# A nanobody against a Kiloniella methyltransferase

The target is a class I SAM-dependent methyltransferase from Kiloniella, or possibly one domain of it. The site spans a helix face, a loop and adjoining strands.

Target sequence: MDEIKEQNNQGDNGPDKWCDEVALRYVEKYGEHPINRLTAEQAQLEKSDYVLDIGCGSGSALRAAGEIVTTGELIGVDPSPVMVRVSQEESLCHPAFPRMRFLLGGAEAIPLSCDQVTVAWAINTFHHWEDIPLGLSEVQRVLKSGGRFIVVEEVFEDRIGMTPESVLHHLKEAGFECLDHYKTVADGAKMDVLTFRNLKI

Starting nanobody: QVQLQESGGGLVQPGGSLRLSCAASGDISDLDRMGWYRQSPGKQRELVATILDDGYALHVYSVKGRFTISRENAKNAWYLQMNSLKPEDTGVYYCHAIFIYTPDSWGQGTQVTVSS

Here is the predicted structure of the unmutated complex.
């Protein structure tokens, strides 16, 4: 929940209030970033896809996916209870809301059944996973055999992003096959987009 | 599979009140949320209100302050209290259950008519 802080380490002893304020600042800063819409539009989604957004934030990418996915489902997972609430509130009037779910959880324990989704993605959230091998085993578990996993990471000069080579290494070790890698620009930020196939037997 | 049955619809004059009920049969242990939708003639089904499994309720702007969604846990029942009804509230009202692991369920609908 505290991935990005504009202020320092001085805290209120009311953790729910602090978590809420941090989460709301994150939504204000990142919730409508164009990469969310671009990812959904370029993911080659089909009407019947079951889409999982890992670290879904306010739900912006899923709302964009909902314009394409009309018979499948749209599932968001976020470790922040405030973000889960915000995503429901922001999506309440979206036409795809009956096909959306927003669940509390993280990459290391995805609250879904085996083989429940056909496409999954992590937009600027993969670098925050505390246990990448465990998170990838969870993605492989919930994603159908032959399903696609898309990793989007912003390129930073310092140390906030993750290199495409590191992503490729982790995914190959976990049993995924890279299908595509391209670079794009969204709102002035350079992004690497990598698409993988789940080789689960 | 969970089955949903709506009741409580009817004919009412403008300014009147109705209380819709939705009863669920079957296993609702993985429920994510319940919602009330309505379909006016010639229009698509639209959300009216939803209540999450933890009791947090959300209402669309056009009914806020007039309608209240609620849950009675002991009976696996959900309600929509509709006050200050207007002719534009006329339509078929459906309850909708969304689950984490299993397919969603819709009720058959109950007619609400607001007319002089």
């Amino acid at each position: 929940m505290d991935e990005i802080k504009e202020q320092n380490n001085q805290g209120d002893n009311g953790p729910d209030k602090w978590c809420d304020e941090v989460a709301l600042r994150y939504v204000e800063k990142y919730g409508e970033h164009p990469i969310n819409r671009l990812t959904a539009e370029q993911a080659q989604l089909e009407k019947s896809d079951y889409v999982l957004d890992i670290g879904c934030g306010s739900g912006s990418a899923l709302r964009a996916a909902g314009e394409i996915v009309t018979t499948g489902e749209l599932i968001g997972v976020d470790p922040s209870p405030v973000m889960v609430r915000v995503s429901q509130e922001e999506s309440l009037c979206h036409p795809a809301f009956p096909r959306m779910r927003f669940l509390l959880g993280g990459a290391e324990a995805i609250p879904l059944s085996c083989d429940q989704v056909t496409v999954a993605w992590a937009i600027n959230t993969f670098h925050h996973w505390e246990d990448i091998p465990l998170g990838l085993s969870e993605v492989q578990r919930v994603l159908k055999s032959g399903g696609r996993f898309i990793v989007v990471e912003e390129v930073f000069e310092d140390r906030i992003g993750m290199t495409p080579e590191s992503v490729l290494h982790h995914l190959k070790e976990a049993g995924f096959e890279c299908l595509d890698h391209y670079k794009t620009v969204a709102d002035g930020a350079k992004m690497d987009v990598l698409t993988f196939r789940n080789l689960k037997i | 599979q969970v089955q949903l049955q709506e009741s409580g619809g009817g004919l009412v004059q403008p300014g009147g009140s109705l209380r819709l009920s939705c009863a669920a049969s079957g296993d609702i242990s993985d429920l994510d949320r319940m919602g009330w939708y309505r379909q006016s003639p010639g229009k698509q089904r639209e959300l009216v209100a939803t209540i999450l499994d933890d009791g947090y309720a959300l209402h669309v702007y056009s009914v806020k302050g007039r309608f209240t969604i609620s849950r009675e846990n002991a009976k696996n029942a959900w309600y929509l209290q509709m006050n200050s009804l207007k002719p534009e509230d006329t339509g078929v009202y459906y309850c909708h259950a969304i689950f984490i692991y299993t397919p969603d369920s819709w009720g058959q609908g109950t007619q609400v008519t607001v007319s002089s």

Numbering is sequential along each chain and follows no antibody scheme. All structures and outcomes here are computed predictions, untested in the laboratory.

Initially, the binder's CDR2 meets the target helix from Arg85 to Leu92. CDR1 and the framework reach the target loop at Phe97 and Pro98, while CDR3 runs past target Arg101 and Leu103 toward Ser113. Each variant is made from, and compared with, the best design so far, called the template.

## CDR1 and CDR3 at the target's loop and strand

The first variant, R33S with D104R, comes out far behind in the prediction. In the template, binder Arg33 rests on target Phe97 and hydrogen-bonds to the backbone of Phe97 and Met100, while binder Asp104 lies near the like-charged target Glu73. Reversing that charge looks reasonable, but the variant has no reliable placement, and the effects of its substitutions cannot be separated.

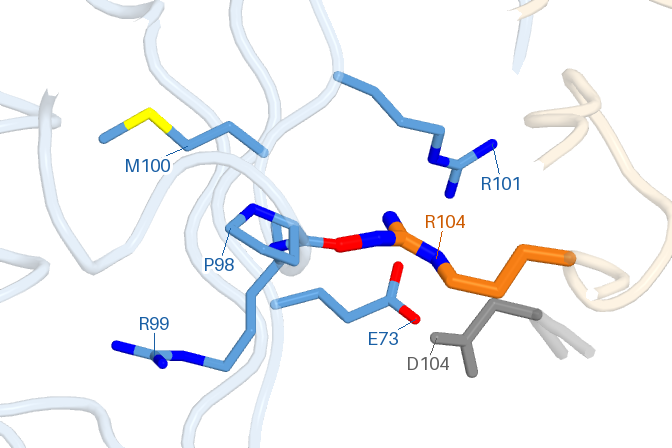
D104R beside target Glu73, Pro98 and Arg101, with the old side chain gray, the new one orange and target residues blue. In every panel, a dashed line is a polar contact in that particular model; the text counts only contacts that most of the models share.

F99W, in CDR3, comes out behind. Both phenylalanine and tryptophan hydrogen-bond to target Arg101 through their own backbone. The larger ring adds no contact, and the contacts leave the decline unexplained.

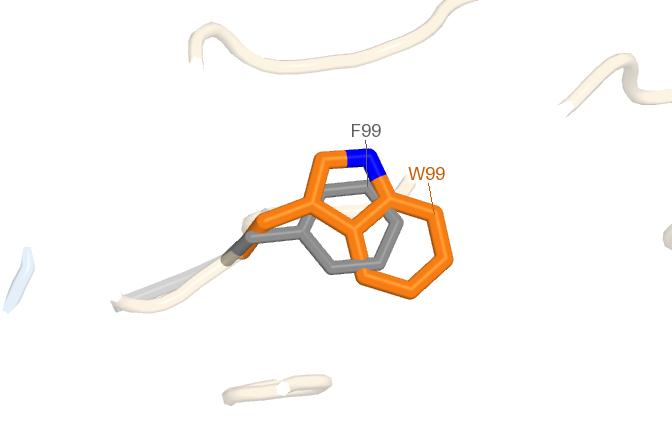
F99W, with the old binder laid onto the new pose and no target residue close enough to draw.

With R33I, the prediction falls far behind, and the nanobody has no dependable pose. Isoleucine is hydrophobic enough to pair with target Phe97, but it probably cannot replace the reach and backbone-directed hydrogen bonds of arginine's guanidinium group.

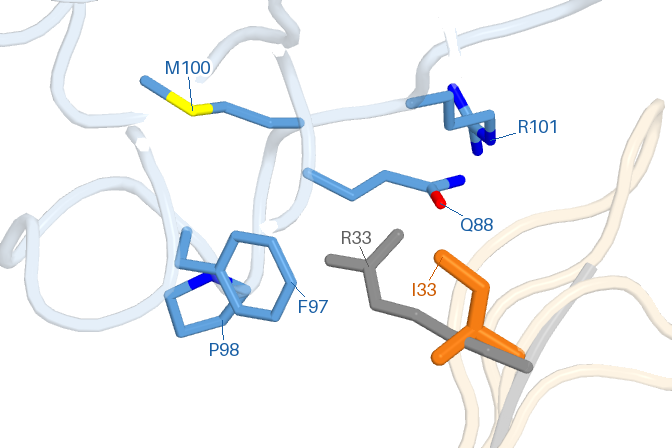
R33I laid onto the template's pose, near target Phe97, Pro98 and Met100.

The CDR3 substitution I100T ends up behind. Binder Ile100 packs against target Leu103, and its backbone bonds to target Gln116. Threonine still touches Leu103, but the pose moves and the backbone bond goes to target Arg101. A smaller, more polar side chain may suit this leucine less well.

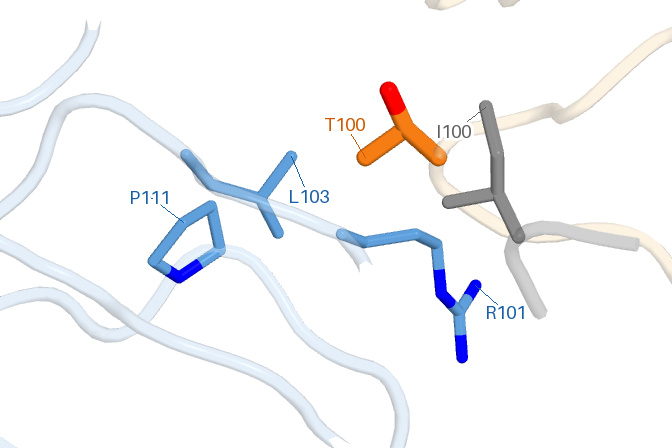
I100T with target Arg101, Leu103 and Pro111.

D32L, in CDR1, comes out ahead in the prediction. The aspartate only grazes target Phe102 and Leu103, whereas leucine lies against target Arg101 and Leu103. An arginine has a hydrocarbon stem beneath its charged tip, and that stem and Leu103 plausibly offer a nonpolar surface. The variant becomes the template.

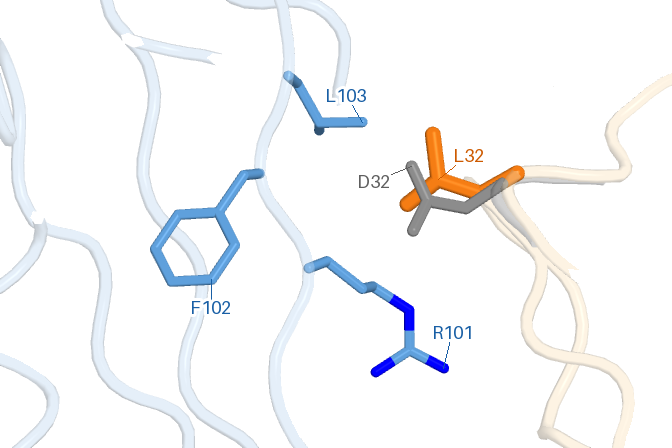
D32L near target Arg101, Phe102 and Leu103, with the old binder laid onto the new pose.

I98L, in CDR3, moves ahead and is carried forward too. Both isomers pack against target Arg101, so the contacts do not account for the gain. Leucine branches farther from the backbone, which may give it an easier fit.

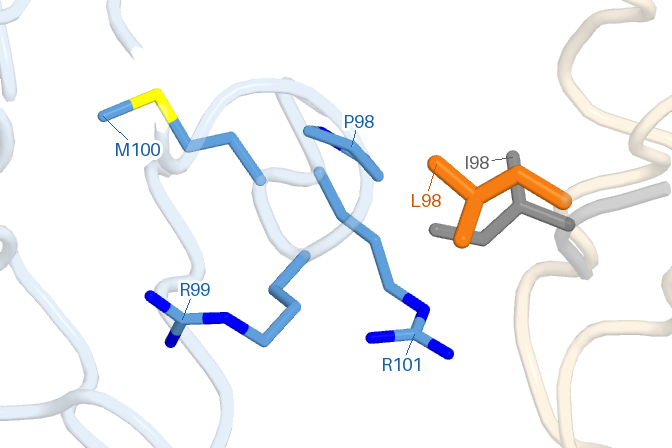
I98L beside the target segment from Pro98 to Arg101.

## CDR2 and the helix face

The G55F variant comes out behind. Neither residue makes lasting contact with the target, yet the pose changes. Binder Leu47 and Thr50 lose their packing on target Phe97, and binder Leu58 loses its packing on target Glu89. Glycine allows backbone angles that other residues disfavor, so replacing it may reshape CDR2.

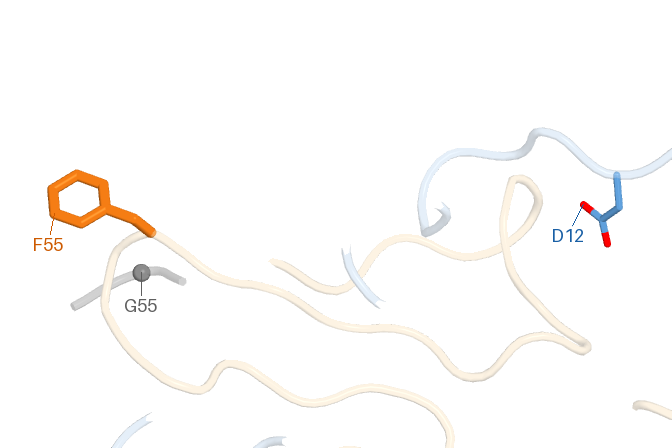
G55F with target Asp12.

Combining L52I with L98F puts the design far behind. In the template, binder Leu52 lies against Gln88 of the target helix and binder Leu98 against target Arg101. The variant cannot be placed with confidence, and this pair alone does not show whether the altered branching or the added ring is responsible.

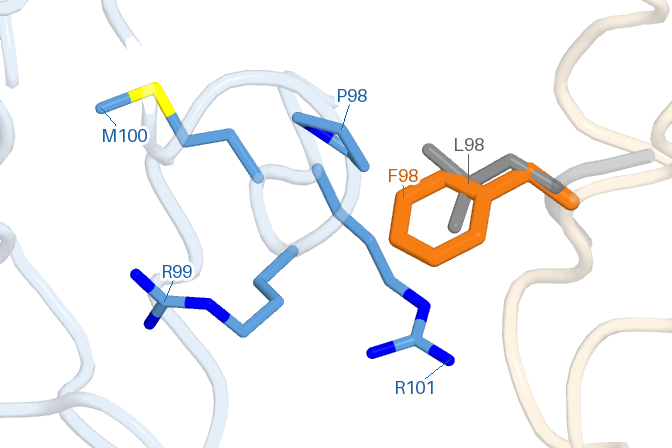
L98F beside target Pro98, Arg99, Met100 and Arg101.

## Around the target segment from Phe97 to Leu103

L32E together with L98I comes out behind in the prediction. Binder Glu32 exchanges leucine's packing on target Arg101 and Leu103 for hydrogen bonds to target Gln88 and the backbone of target Phe102. Binder Ile98 touches target Pro98 as well as Arg101, and binder Tyr101 gains packing on target Ser113. The new polar bonds may not repay the cost of taking a carboxylate out of water. However, isoleucine at 98 has already trailed leucine, so the glutamate's share is uncertain.

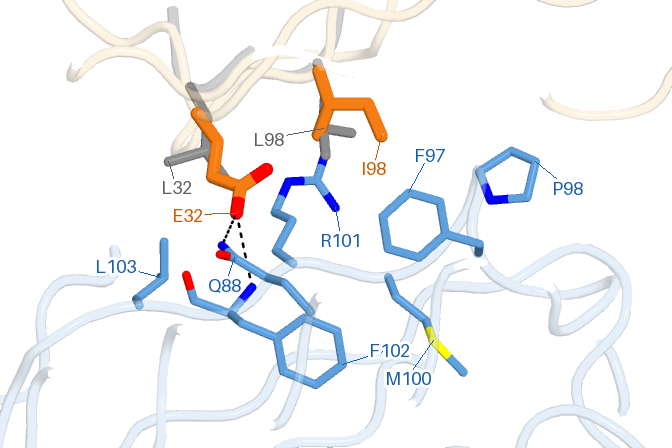
L32E and L98I with target Gln88, Pro98, Arg101, Phe102 and Leu103.

R33D lands far behind, without a reliable pose. Aspartate is short and accepts hydrogen bonds rather than donating them. It is therefore an unlikely partner for the backbone carbonyls that arginine presumably engages at target Phe97 and Met100.

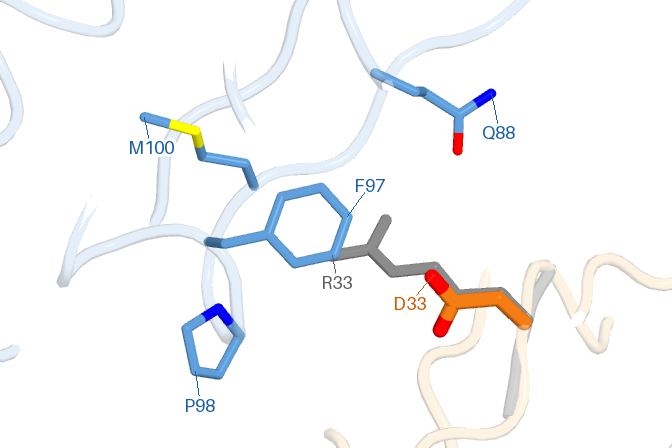
R33D laid onto the template's pose, near target Gln88, Phe97 and Met100.

On its own, L98F comes out far behind. Leucine's packing on target Arg101 gives way to a complex with no settled arrangement, suggesting that a rigid ring fits poorly here. This substitution is enough to account for the earlier result with L52I, whose own effect remains unknown.

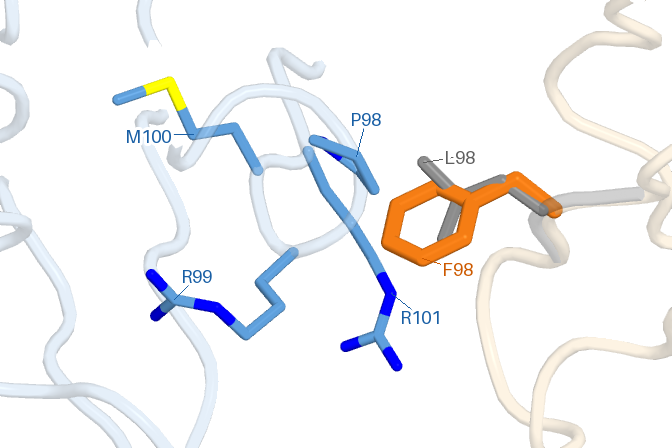
L98F with the target residues from Pro98 to Arg101.

Pairing A57P with L98F leaves the variant far behind. Binder position 57 has no steady target partner as either alanine or proline. This time a pose does form, though displaced, with binder Phe98 touching the target from Pro98 through Arg101, where leucine touches only Arg101. Binder Tyr101 gains packing on target Ser113, but binder Tyr56 loses its hydrogen bond to target Glu89. Broader contact at one position need not mean a better fit overall.

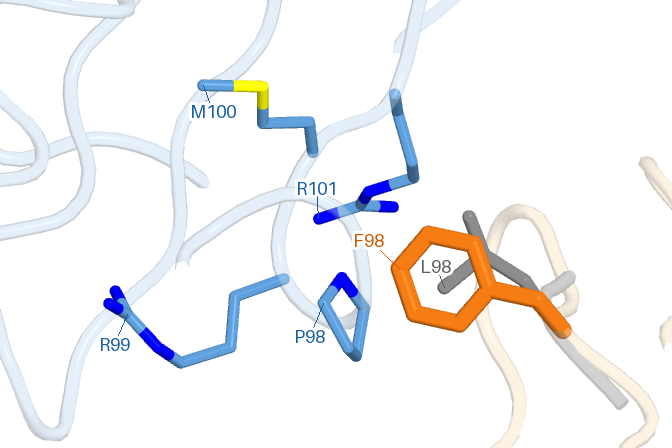
L98F near target Pro98, Met100 and Arg101.

The variant carrying R33E and L98V comes out far behind and has no trustworthy placement. Glutamate lacks the donors that binder Arg33 offers the backbone of target Phe97 and Met100, and valine has less reach than leucine toward target Arg101. Losing the arginine could explain the whole result, so little is learned about valine.

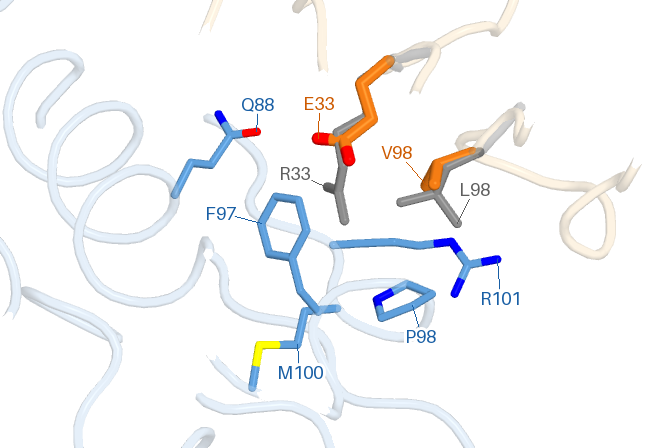
R33E and L98V laid onto the template's pose, with target Phe97, Pro98, Met100 and Arg101.

For R33K, the prediction is far behind, with no reliable pose. Lysine keeps the positive charge and a long stem, so these are apparently insufficient. The likely requirement is the flat guanidinium, which can donate hydrogen bonds in several directions while the side chain lies against target Phe97.

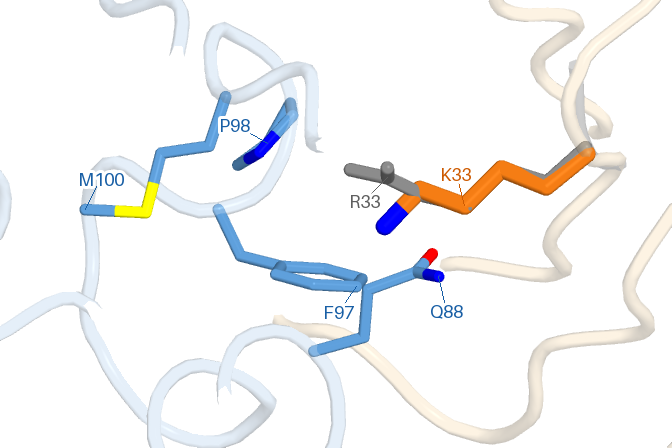
R33K laid onto the template's pose, near target Phe97, Pro98 and Met100.

## CDR3 and the margins of the site

L52Y with T102P comes out ahead in the prediction. Binder Tyr52 packs on target Gln88, as leucine did. Binder Thr102 only brushes target Arg101, whereas proline rests against target Tyr50 and Glu73. The pose adjusts, and binder Tyr101 gains hydrogen bonds to target Ser113, including its backbone, along with packing on target Gln116. Binder Ile100 loses its packing on target Leu103. Proline may stiffen CDR3 in a useful shape, but neither substitution is tested alone. Both enter the template.

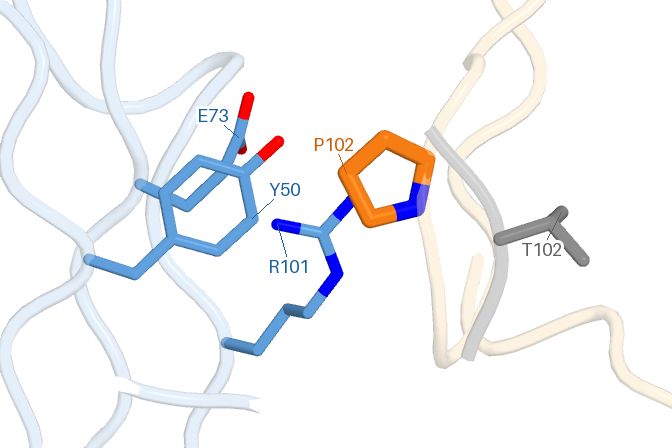
T102P with target Tyr50, Glu73 and Arg101.

D104N comes out about level. Binder Asp104 now scarcely reaches target Pro98, and the neutral asparagine forms a hydrogen bond to target Arg101. Such a bond may do little more than replace one with water. The template is unchanged.

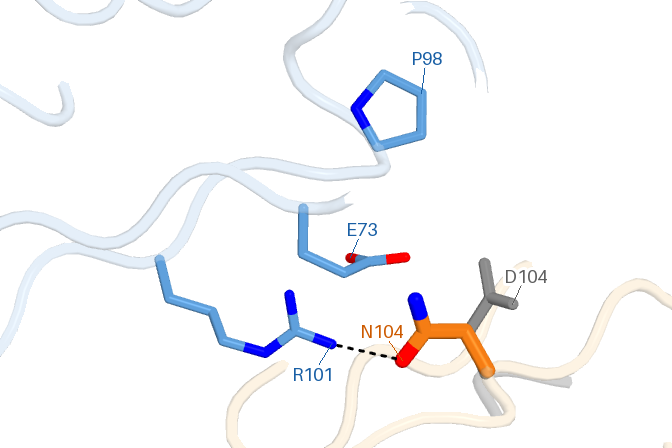
D104N near target Glu73, Pro98 and Arg101.

M34I with Y101F also draws roughly even, and the template stays. Binder position 34 has no consistent target contact before or after. Binder Phe101 keeps the tyrosine's packing on target Leu112 and Ser113, but loses the hydrogen bonds to Ser113 and the contact with target Gln116. Binder Pro102 also loses touch with target Glu73. Unless M34I masks a cost, the tyrosine's hydroxyl seems to contribute little.

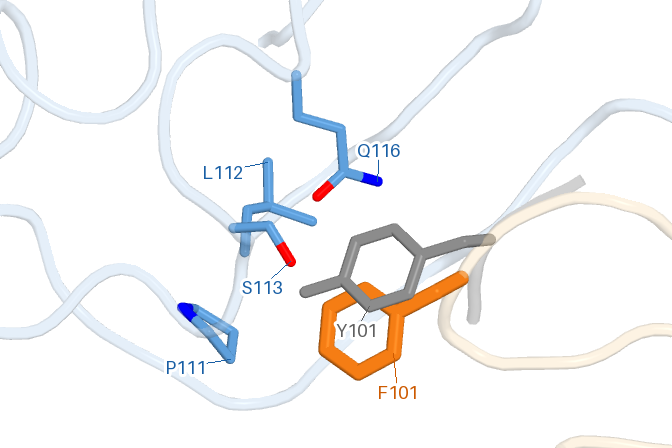
Y101F with target Pro111, Leu112, Ser113 and Gln116.

## What the target asks of a binder

The best design carries D32L, L52Y, I98L and T102P. It comes out far ahead of the starting nanobody, with a confidently predicted interface.

Final nanobody: QVQLQESGGGLVQPGGSLRLSCAASGDISDLLRMGWYRQSPGKQRELVATIYDDGYALHVYSVKGRFTISRENAKNAWYLQMNSLKPEDTGVYYCHALFIYPPDSWGQGTQVTVSS

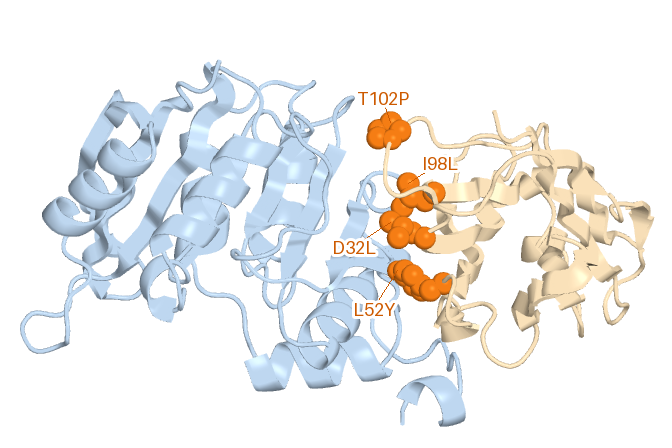
The whole final complex, with the target pale blue, the binder pale orange and the side chains that differ from the start as orange spheres.

The predictions most clearly favor arginine at binder position 33, bonded to the target backbone at Phe97 and Met100. They also favor leucines at binder positions 32 and 98, both against target Arg101, with the former also covering Leu103. In CDR3 they prefer Phe99 to tryptophan and Ile100 to threonine, and both residues use their backbone to bond to target Arg101.

Binder Tyr52 and Pro102 are favored as a pair, facing target Gln88 and target Tyr50 and Glu73, respectively. Either tyrosine or phenylalanine appears to serve at binder position 101, against target Leu112 and Ser113, and position 104 accepts aspartate or asparagine.

Other modelled contacts are never varied directly. Binder Asp54 forms a salt bridge with target Arg85, and binder Tyr56 and Leu58 line the same helix. Binder Tyr37, Leu47, Thr50 and His96 surround target Phe97 and Pro98, while binder Tyr61 rests on target Trp18.

On the binder, the predictions argue against replacing Arg33, even with lysine, and against phenylalanine at 98 or in place of Gly55. Acidic residues at 32 also look less suitable than leucine. Overall, they favor precise hydrogen bonding to the target's backbone, flanked by moderately sized nonpolar side chains.